The starting design was a 126-residue nanobody that sat across two loop regions of the cold shock-like protein CspA from Bordetella parapertussis, also touching a neighbouring strand and helix.

Target sequence: METGVVKWFNAEKGYGFITPEAGGKDLFAHFSEIQANGFKSLEENQRVSFVTAMGPKGPQATKIQIL

Starting nanobody: EVQLVESGGGVVQPGGSLRLSCAASGFTFSESAMHWVRQAPGKGPEWVSSIYTYEGATLYADSVKGRFTISRDNSKNTLYLQMNSLRPEDTALYYCARTIYVPLGGGRTKVGIAYSSQGTLVTVSS

Predicted structure:
């Protein structure tokens, strides 16, 4: 379980990027990985927890929870 | 002025199907995520489904997953909801909605959903 901050998220397209607090490259964040009820979105500068996993296009954030 | 006009509701037997339509104007439809929300008699609004603008990605409430299909036609500024295997608990006023950004004060905004007051009535009854 890692933590980070939402760099940006496009609520219309359903994706964005998270900057890990531990450092390293920004991670791709897709709406389908957001652990929330209802319409799934993130907002710039939200603090989140996540699990880094390898996706089809490289590392991504999974199991994203808004803190 | 933003307008969302729903149609296609009616009375249908359990197990039946209906296709709802929503004509949109007053905003750039193709750049907006769109949603269906419903309100059953005596209950608060319930989110049903969303469709994002990238790759046609969709999301459904567990209560309708596998039975309802959201789609859009950007050339006609129209949102659709195909409802199959309808149940009495699907009886509700159905609203078409768009994504909005709500000010929270202090320069922050929150993502929300806006819908009109009209809606289209779906009644599932034997």
């Amino acid at each position: 379980m890692e933590t980070g901050v939402v760099k940006w998220f496009n609520a219309e397209k359903g994706y964005g990027f998270i900057t890990p607090e531990a450092g390293g490259k920004d991670l791709f964040a897709h709406f389908s990985e957001i652990q929330a009820n209802g319409f799934k979105s993130l907002e710039e500068n939200q603090r989140v927890s996540f699990v880094t996993a390898m996706g089809p296009k490289g590392p991504q954030a999974t199991k994203i929870q808004i803190l | 002025e933003v307008q969302l006009v729903e149609s296609g509701g009616g009375v249908v037997q359990p197990g039946g199907s209906l296709r709802l339509s929503c004509a949109a104007s007053g905003f750039t439809f193709s750049e907006s995520a769109m949603h269906w929300v419903r309100q059953a008699p005596g209950k608060g609004p319930e989110w049903v489904s969303s469709i994002y603008t990238y790759e046609g990605a969709t999301l459904y409430a567990d209560s309708v997953k596998g039975r309802f299909t959201i789609s859009r036609d950007n050339s006609k500024n129209t949102l659709y909801l195909q409802m199959n295997s309808l149940r009495p608990e699907d009886t509700a006023l159905y609203y078409c909605a768009r994504t909005i950004y709500v000010p929270l004060g202090g320069g922050r905004t929150k993502v929300g959903i806006a819908y009109s007051s009209q809606g289209t009535l779906v009644t599932v009854s034997s």

All structures and binding effects here are model predictions, not experimental findings. Numbering is sequential along each chain rather than by an antibody scheme.

Target Phe39 lay against binder His35, Trp47, Ser50, Tyr52 and Ile113, while target Glu12 was held by binder Ala33, Thr53, Thr99 and Tyr101. In the binder's CDR2, Tyr54 rested on target Lys13 and Tyr15, and in CDR3, Val111 reached target Ala11 and Glu43.

Given Glu31His/Tyr52Val/Leu59Met, the nanobody's predicted binding probably dropped. Binder Tyr52 had spanned target Lys13, Gly14, Phe31 and Phe39 and hydrogen-bonded to the Lys40 backbone. The shorter valine gave up both Phe39 and that bond. Binder Met59 added contacts with target Phe31 and Ser32, and His31, like the glutamate, only grazed target Glu12. Losing the tyrosine was a plausible cost, but the three mutations were not separated.

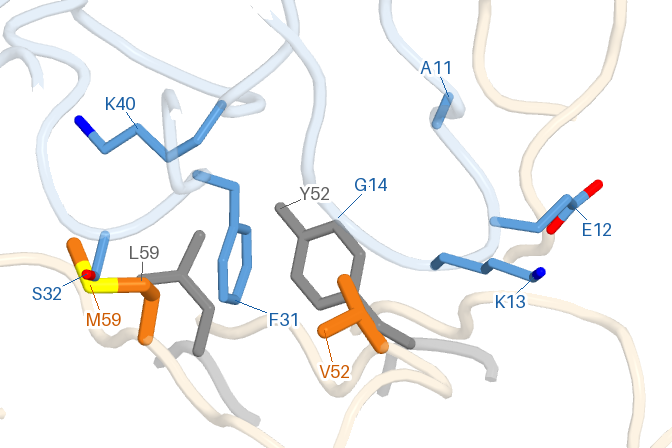
Tyr52Val/Leu59Met near target Lys13, Phe31, Ser32 and Lys40, with old side chains gray, new ones orange and target residues blue. The close-ups each come from a single predicted structure, whose polar contacts are dashed; a bond that most other predictions lack is treated as absent in the text.

As a result of Ala33His/Val111His, predicted affinity decreased sharply. Binder Ala33 had sat against target Glu12 and Val111 against target Ala11 and Glu43, each making a backbone hydrogen bond. The mutant could not be placed reliably on the target. Backbone bonds need a close approach, which the bulkier rings may have prevented.

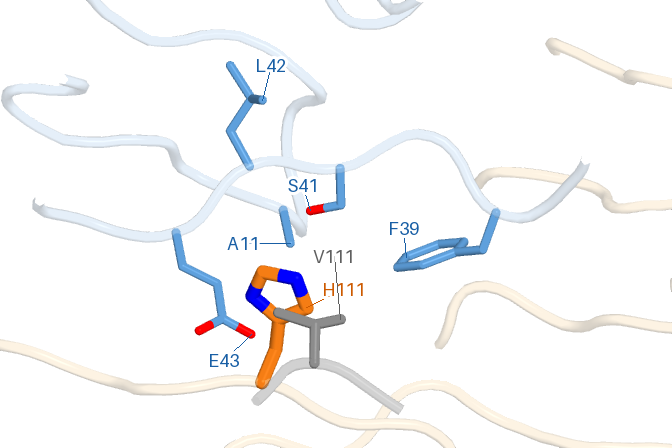
Val111His with target Ala11, Phe39 and Glu43.

Taken alone, Tyr101Val was expected to bind less tightly than the running best, still the starting design. The tyrosine had leaned on target Ala11 and hydrogen-bonded to Glu12, whereas valine made no lasting contact. It was presumably too short to reach, and it had no polar group to offer this acidic surface.

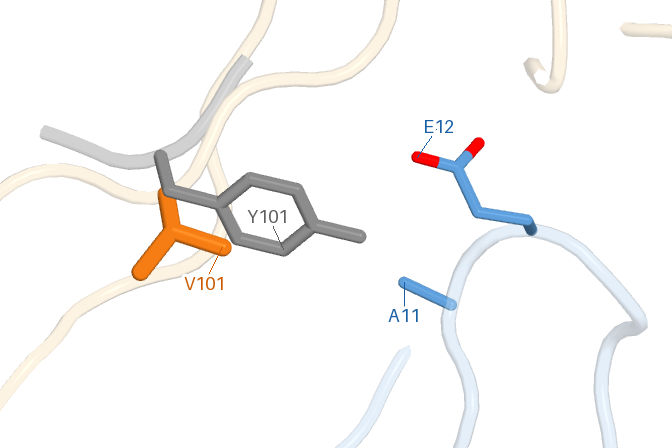
Tyr101Val with target Ala11 and Glu12.

The modelled interaction between the target and the Tyr52Lys/Thr109His mutant suffered badly. No dependable binding arrangement emerged, so only the old contacts offered a clue. Binder Thr109 had merely brushed target Glu43, while Tyr52 had been central. A flexible, charged lysine seemed a poor substitute for a ring lying against two target phenylalanines, though the histidine could also have contributed.

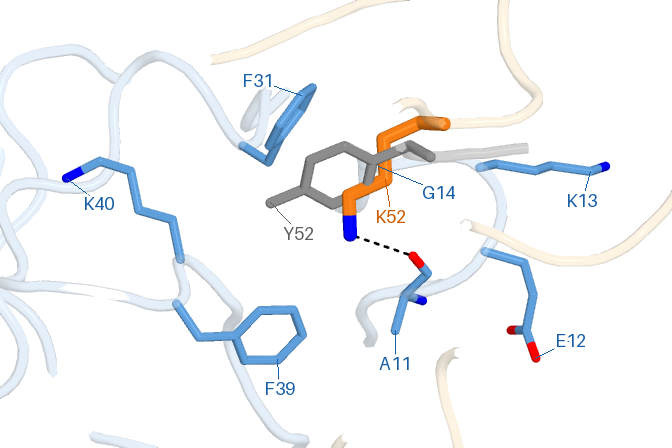
Tyr52Lys with target Lys13, Phe31, Phe39 and Lys40.

With Glu55Gly/Ala57Gly, predicted binding rose, and this mutant became the running best. Binder position 55 had no persistent contact before or after, and position 57 loosened its touch on target Phe31. Elsewhere, binder Leu59 picked up target Phe39 as Ile113 let go of it. These contacts did not readily explain the gain. Glycine allows backbone angles that other residues disfavor, so the CDR2 turn may have settled more comfortably.

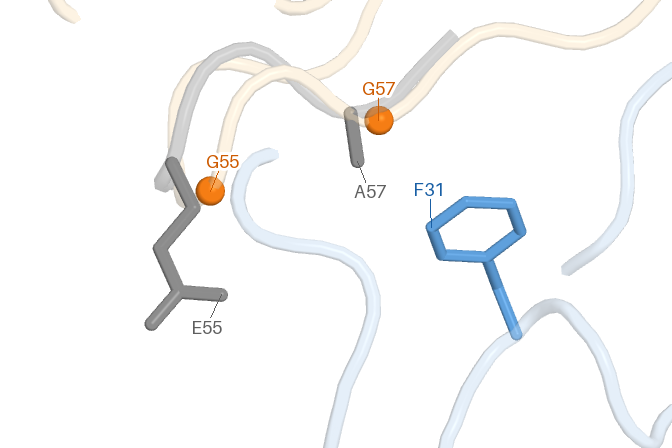
Glu55Gly/Ala57Gly with target Phe31.

Following His35Val/Thr99Ile on that new background, computed affinity decreased. Val35 kept the histidine's contact with target Phe39, and Ile99 joined it there, leaving target Glu12. Meanwhile binder Trp47 and Leu59 came off Phe39, and binder Ala33 lost its backbone hydrogen bond to Glu12. The added hydrophobic groups apparently rearranged the existing pocket more than they reinforced it.

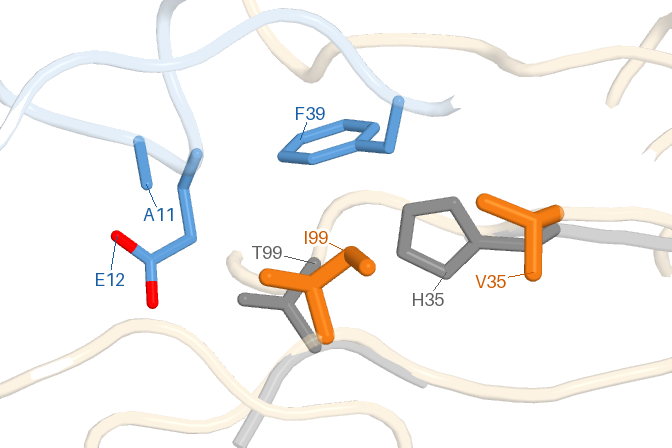
His35Val/Thr99Ile with target Ala11, Glu12 and Phe39.

On its own, Ala33His was predicted to bind far less tightly than the running best. The alanine had been tucked against target Glu12 and Phe39, with its backbone bonded to Glu12, and the histidine mutant found no convincing placement. This mutation was therefore damaging even without Val111His, most likely because a space suited to a methyl group could not take a ring.

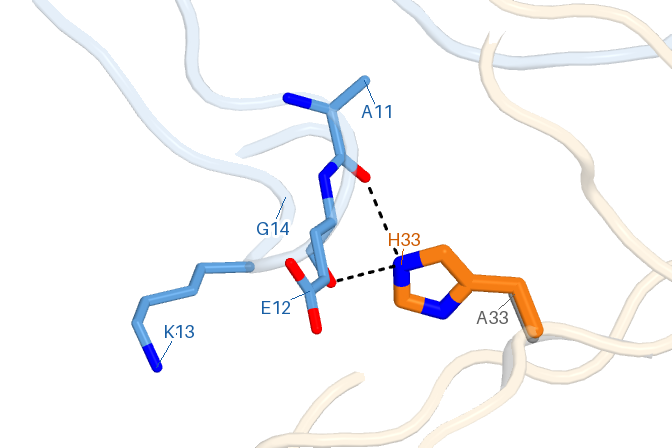
Ala33His with target Ala11, Glu12, Lys13 and Gly14, the old binder overlaid on the new pose.

The predicted interaction with the Lys110Tyr mutant suffered. Both side chains only skimmed target Glu43, but the binder's adjacent Val111 lost its packing on target Ala11 and Phe39. The cost may have come from disturbing that neighbour, or from removing a positive charge near a glutamate.

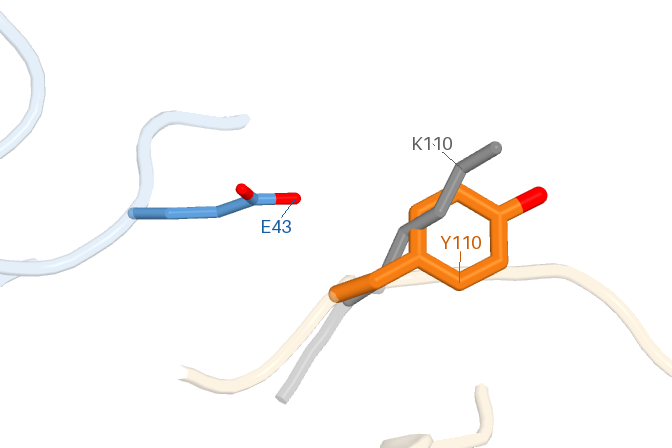
Lys110Tyr with target Glu43.

Given Thr53Ser, modelled binding rose slightly, and the serine was carried forward with the two glycines. It kept the threonine's hydrogen bonding to the backbone of target Glu12, through both main chain and hydroxyl, and shed only the packing against that residue. This suggested that the hydrogen bonds did the useful work and the methyl group was dispensable.

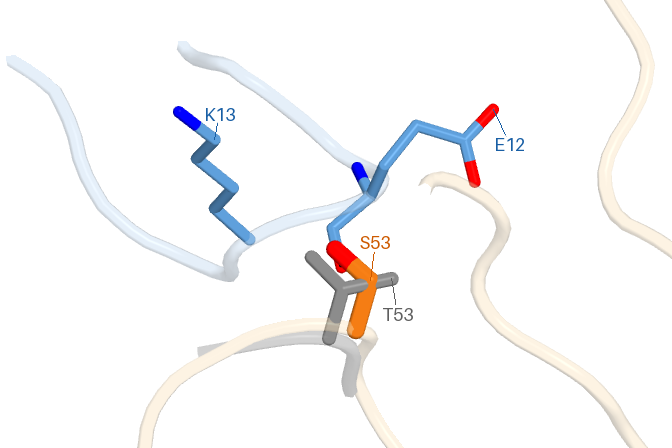
Thr53Ser with target Glu12 and Lys13.

As a result of Tyr101Arg/Leu104His/Arg108Gln, predicted affinity increased, and all three mutations entered the running best. Binder Arg101 traded the tyrosine's contacts with target Ala11 and Glu12 for a salt bridge to target Glu43. Binder positions 104 and 108 had no stable contact in either form. The salt bridge was the likeliest explanation, since arginine has the reach and polarity that valine lacked, but it was never tried alone.

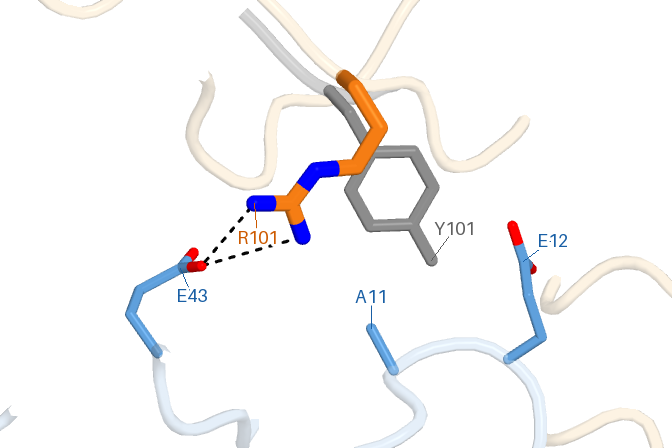
Tyr101Arg with target Ala11, Glu12 and Glu43.

The Ala33Asn/Val111Tyr mutant was expected to bind much less tightly than the running best. Both original residues had touched target Phe39 while making backbone hydrogen bonds, Ala33 to target Glu12 and Val111 to target Glu43. With both enlarged, no trustworthy complex was obtained. That fitted the idea of crowding at binder position 33, leaving the tyrosine's share unknown.

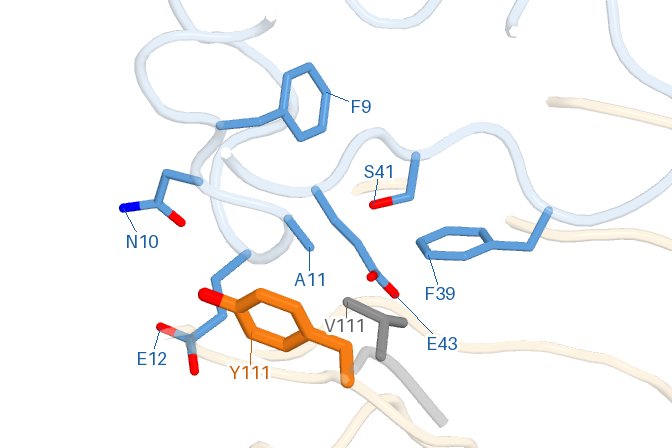
Val111Tyr with target Ala11, Phe39, Ser41 and Glu43.

The computed interaction with Ser53Thr/Gly55Glu/Arg101Tyr, which restored three starting residues, suffered heavily. Binder Glu55 formed a salt bridge to target Lys57, Thr53 and Tyr101 recovered their old contacts, and binder Lys110 took over the bridge to target Glu43. Against that, binder Ala33 and Leu59 lost target Phe39, and Leu59 also lost target Phe31. Exposed salt bridges often yield little because their charges must shed water, so perhaps they could not repay the lost packing. The contacts did not fully explain so large a fall.

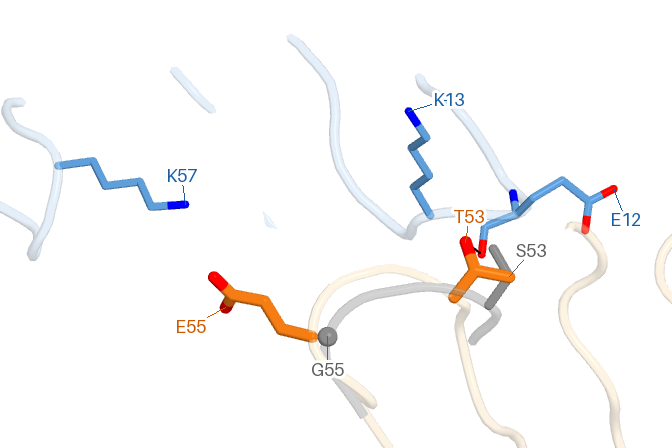
Ser53Thr/Gly55Glu with target Glu12, Lys13 and Lys57.

With Glu31His/Tyr54Trp, predicted binding dropped steeply. Binder Trp54 stayed on target Lys13 and gained a hydrogen bond to its backbone, but lost the tyrosine's contact with target Tyr15. Binder Ala33 also stopped packing against target Glu12, while binder position 31 remained marginal. The larger ring may have fitted poorly, although Glu31His, present in two unfavorable mutants, could not be cleared.

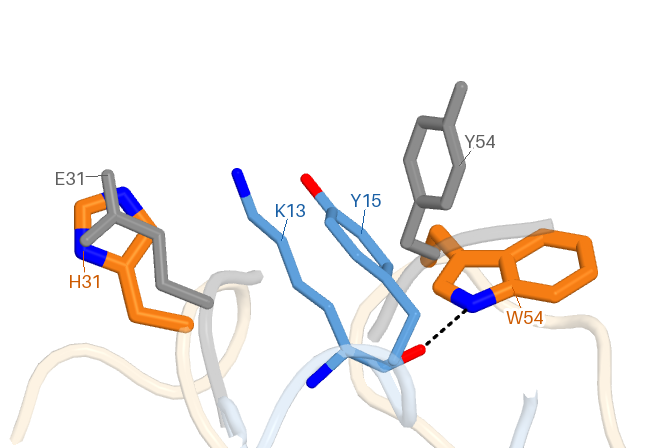
Glu31His/Tyr54Trp with target Lys13 and Tyr15.

After Ser53Thr/Tyr54Phe/Lys110Pro, modelled affinity decreased greatly. Binder Thr53 kept its hydrogen bonds, and Phe54 still lay on target Lys13 and Tyr15. CDR3 changed more: Pro110 moved onto target Phe39, His104 bonded to the backbone of target Ser41 and Leu42, and Arg101 lost its salt bridge. Binder Ala33 and Trp47 also lost packing on target Glu12 and Phe39, respectively. Proline restricts the backbone and may have reshaped the loop, but its effect was not isolated.

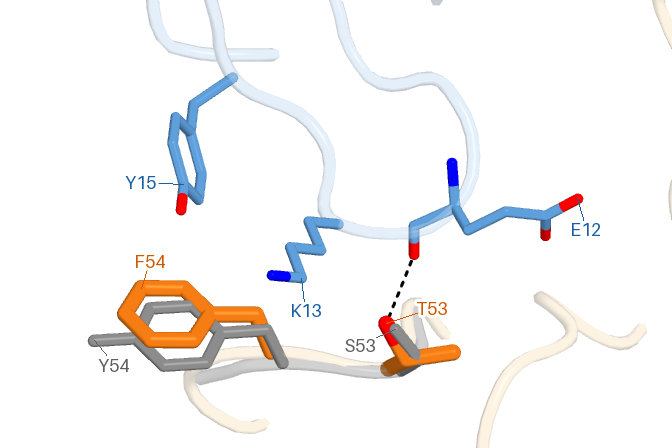
Ser53Thr/Tyr54Phe with target Glu12, Lys13 and Tyr15.

The Ser53Thr/His104Arg mutant was predicted to bind about as tightly as the running best and was not carried forward. Threonine again added packing on target Glu12 to the same hydrogen bonds, and Arg104 just reached target Glu43 and Glu44, where histidine had made no regular contact. This was consistent with only a small difference between serine and threonine, and with little value in a glancing charge.

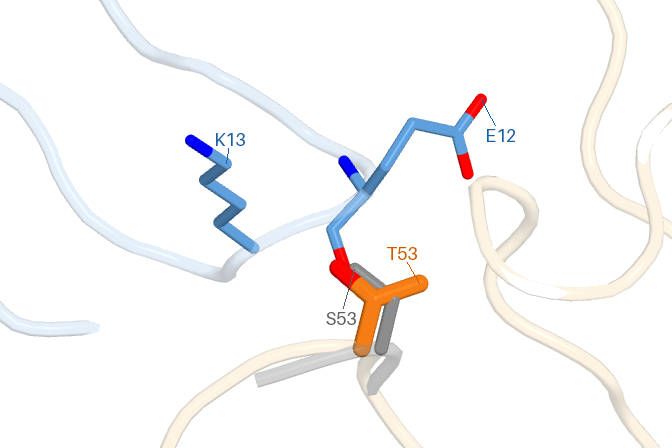
Ser53Thr with target Glu12 and Lys13.

The predicted interaction between the target and the Tyr52Ile mutant suffered severely. The tyrosine had linked target Lys13 and Gly14 with Phe31, Phe39 and the Lys40 backbone, and with isoleucine the binder had no well-defined position. Hydrophobicity alone was evidently insufficient. Like valine and lysine, isoleucine lacked the flat ring and terminal hydroxyl that this site seemed to need.

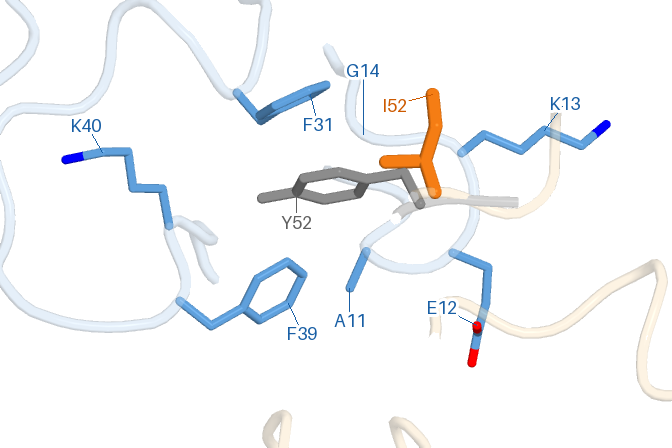
Tyr52Ile with target Lys13, Gly14, Phe31, Phe39 and Lys40.

The best design overall carried Thr53Ser/Glu55Gly/Ala57Gly/Tyr101Arg/Leu104His/Arg108Gln. It was predicted to bind far better than the start, with a confidently modelled interface.

Final nanobody: EVQLVESGGGVVQPGGSLRLSCAASGFTFSESAMHWVRQAPGKGPEWVSSIYSYGGGTLYADSVKGRFTISRDNSKNTLYLQMNSLRPEDTALYYCARTIRVPHGGGQTKVGIAYSSQGTLVTVSS

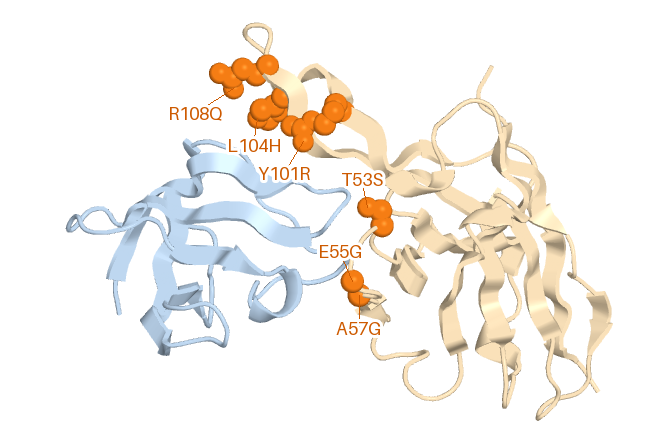
The whole final complex, with the target pale blue, the binder pale orange and side chains that differ from the start as orange spheres.

For this target, the predictions favored a binder that surrounded target Phe39 and hydrogen-bonded closely to target Glu12. On the binder, that meant tyrosine at 52, a small alanine at 33 and a small hydroxyl side chain at 53, supported by His35, Trp47, Ser50, Leu59, Thr99 and Val111, with Tyr54 lying on target Lys13 and Tyr15. They also favored glycines at binder positions 55 and 57, as a pair, and Arg101 reaching target Glu43, in the company of His104 and Gln108.

The things to avoid in the binder, by the same predictions, were extra bulk at 33, aliphatic or charged replacements for Tyr52, a short hydrophobic residue at 101, and changes around 35, 99 or 110 that disturbed the packing on target Phe39. New peripheral contacts did not rescue mutants in which that central fit had loosened.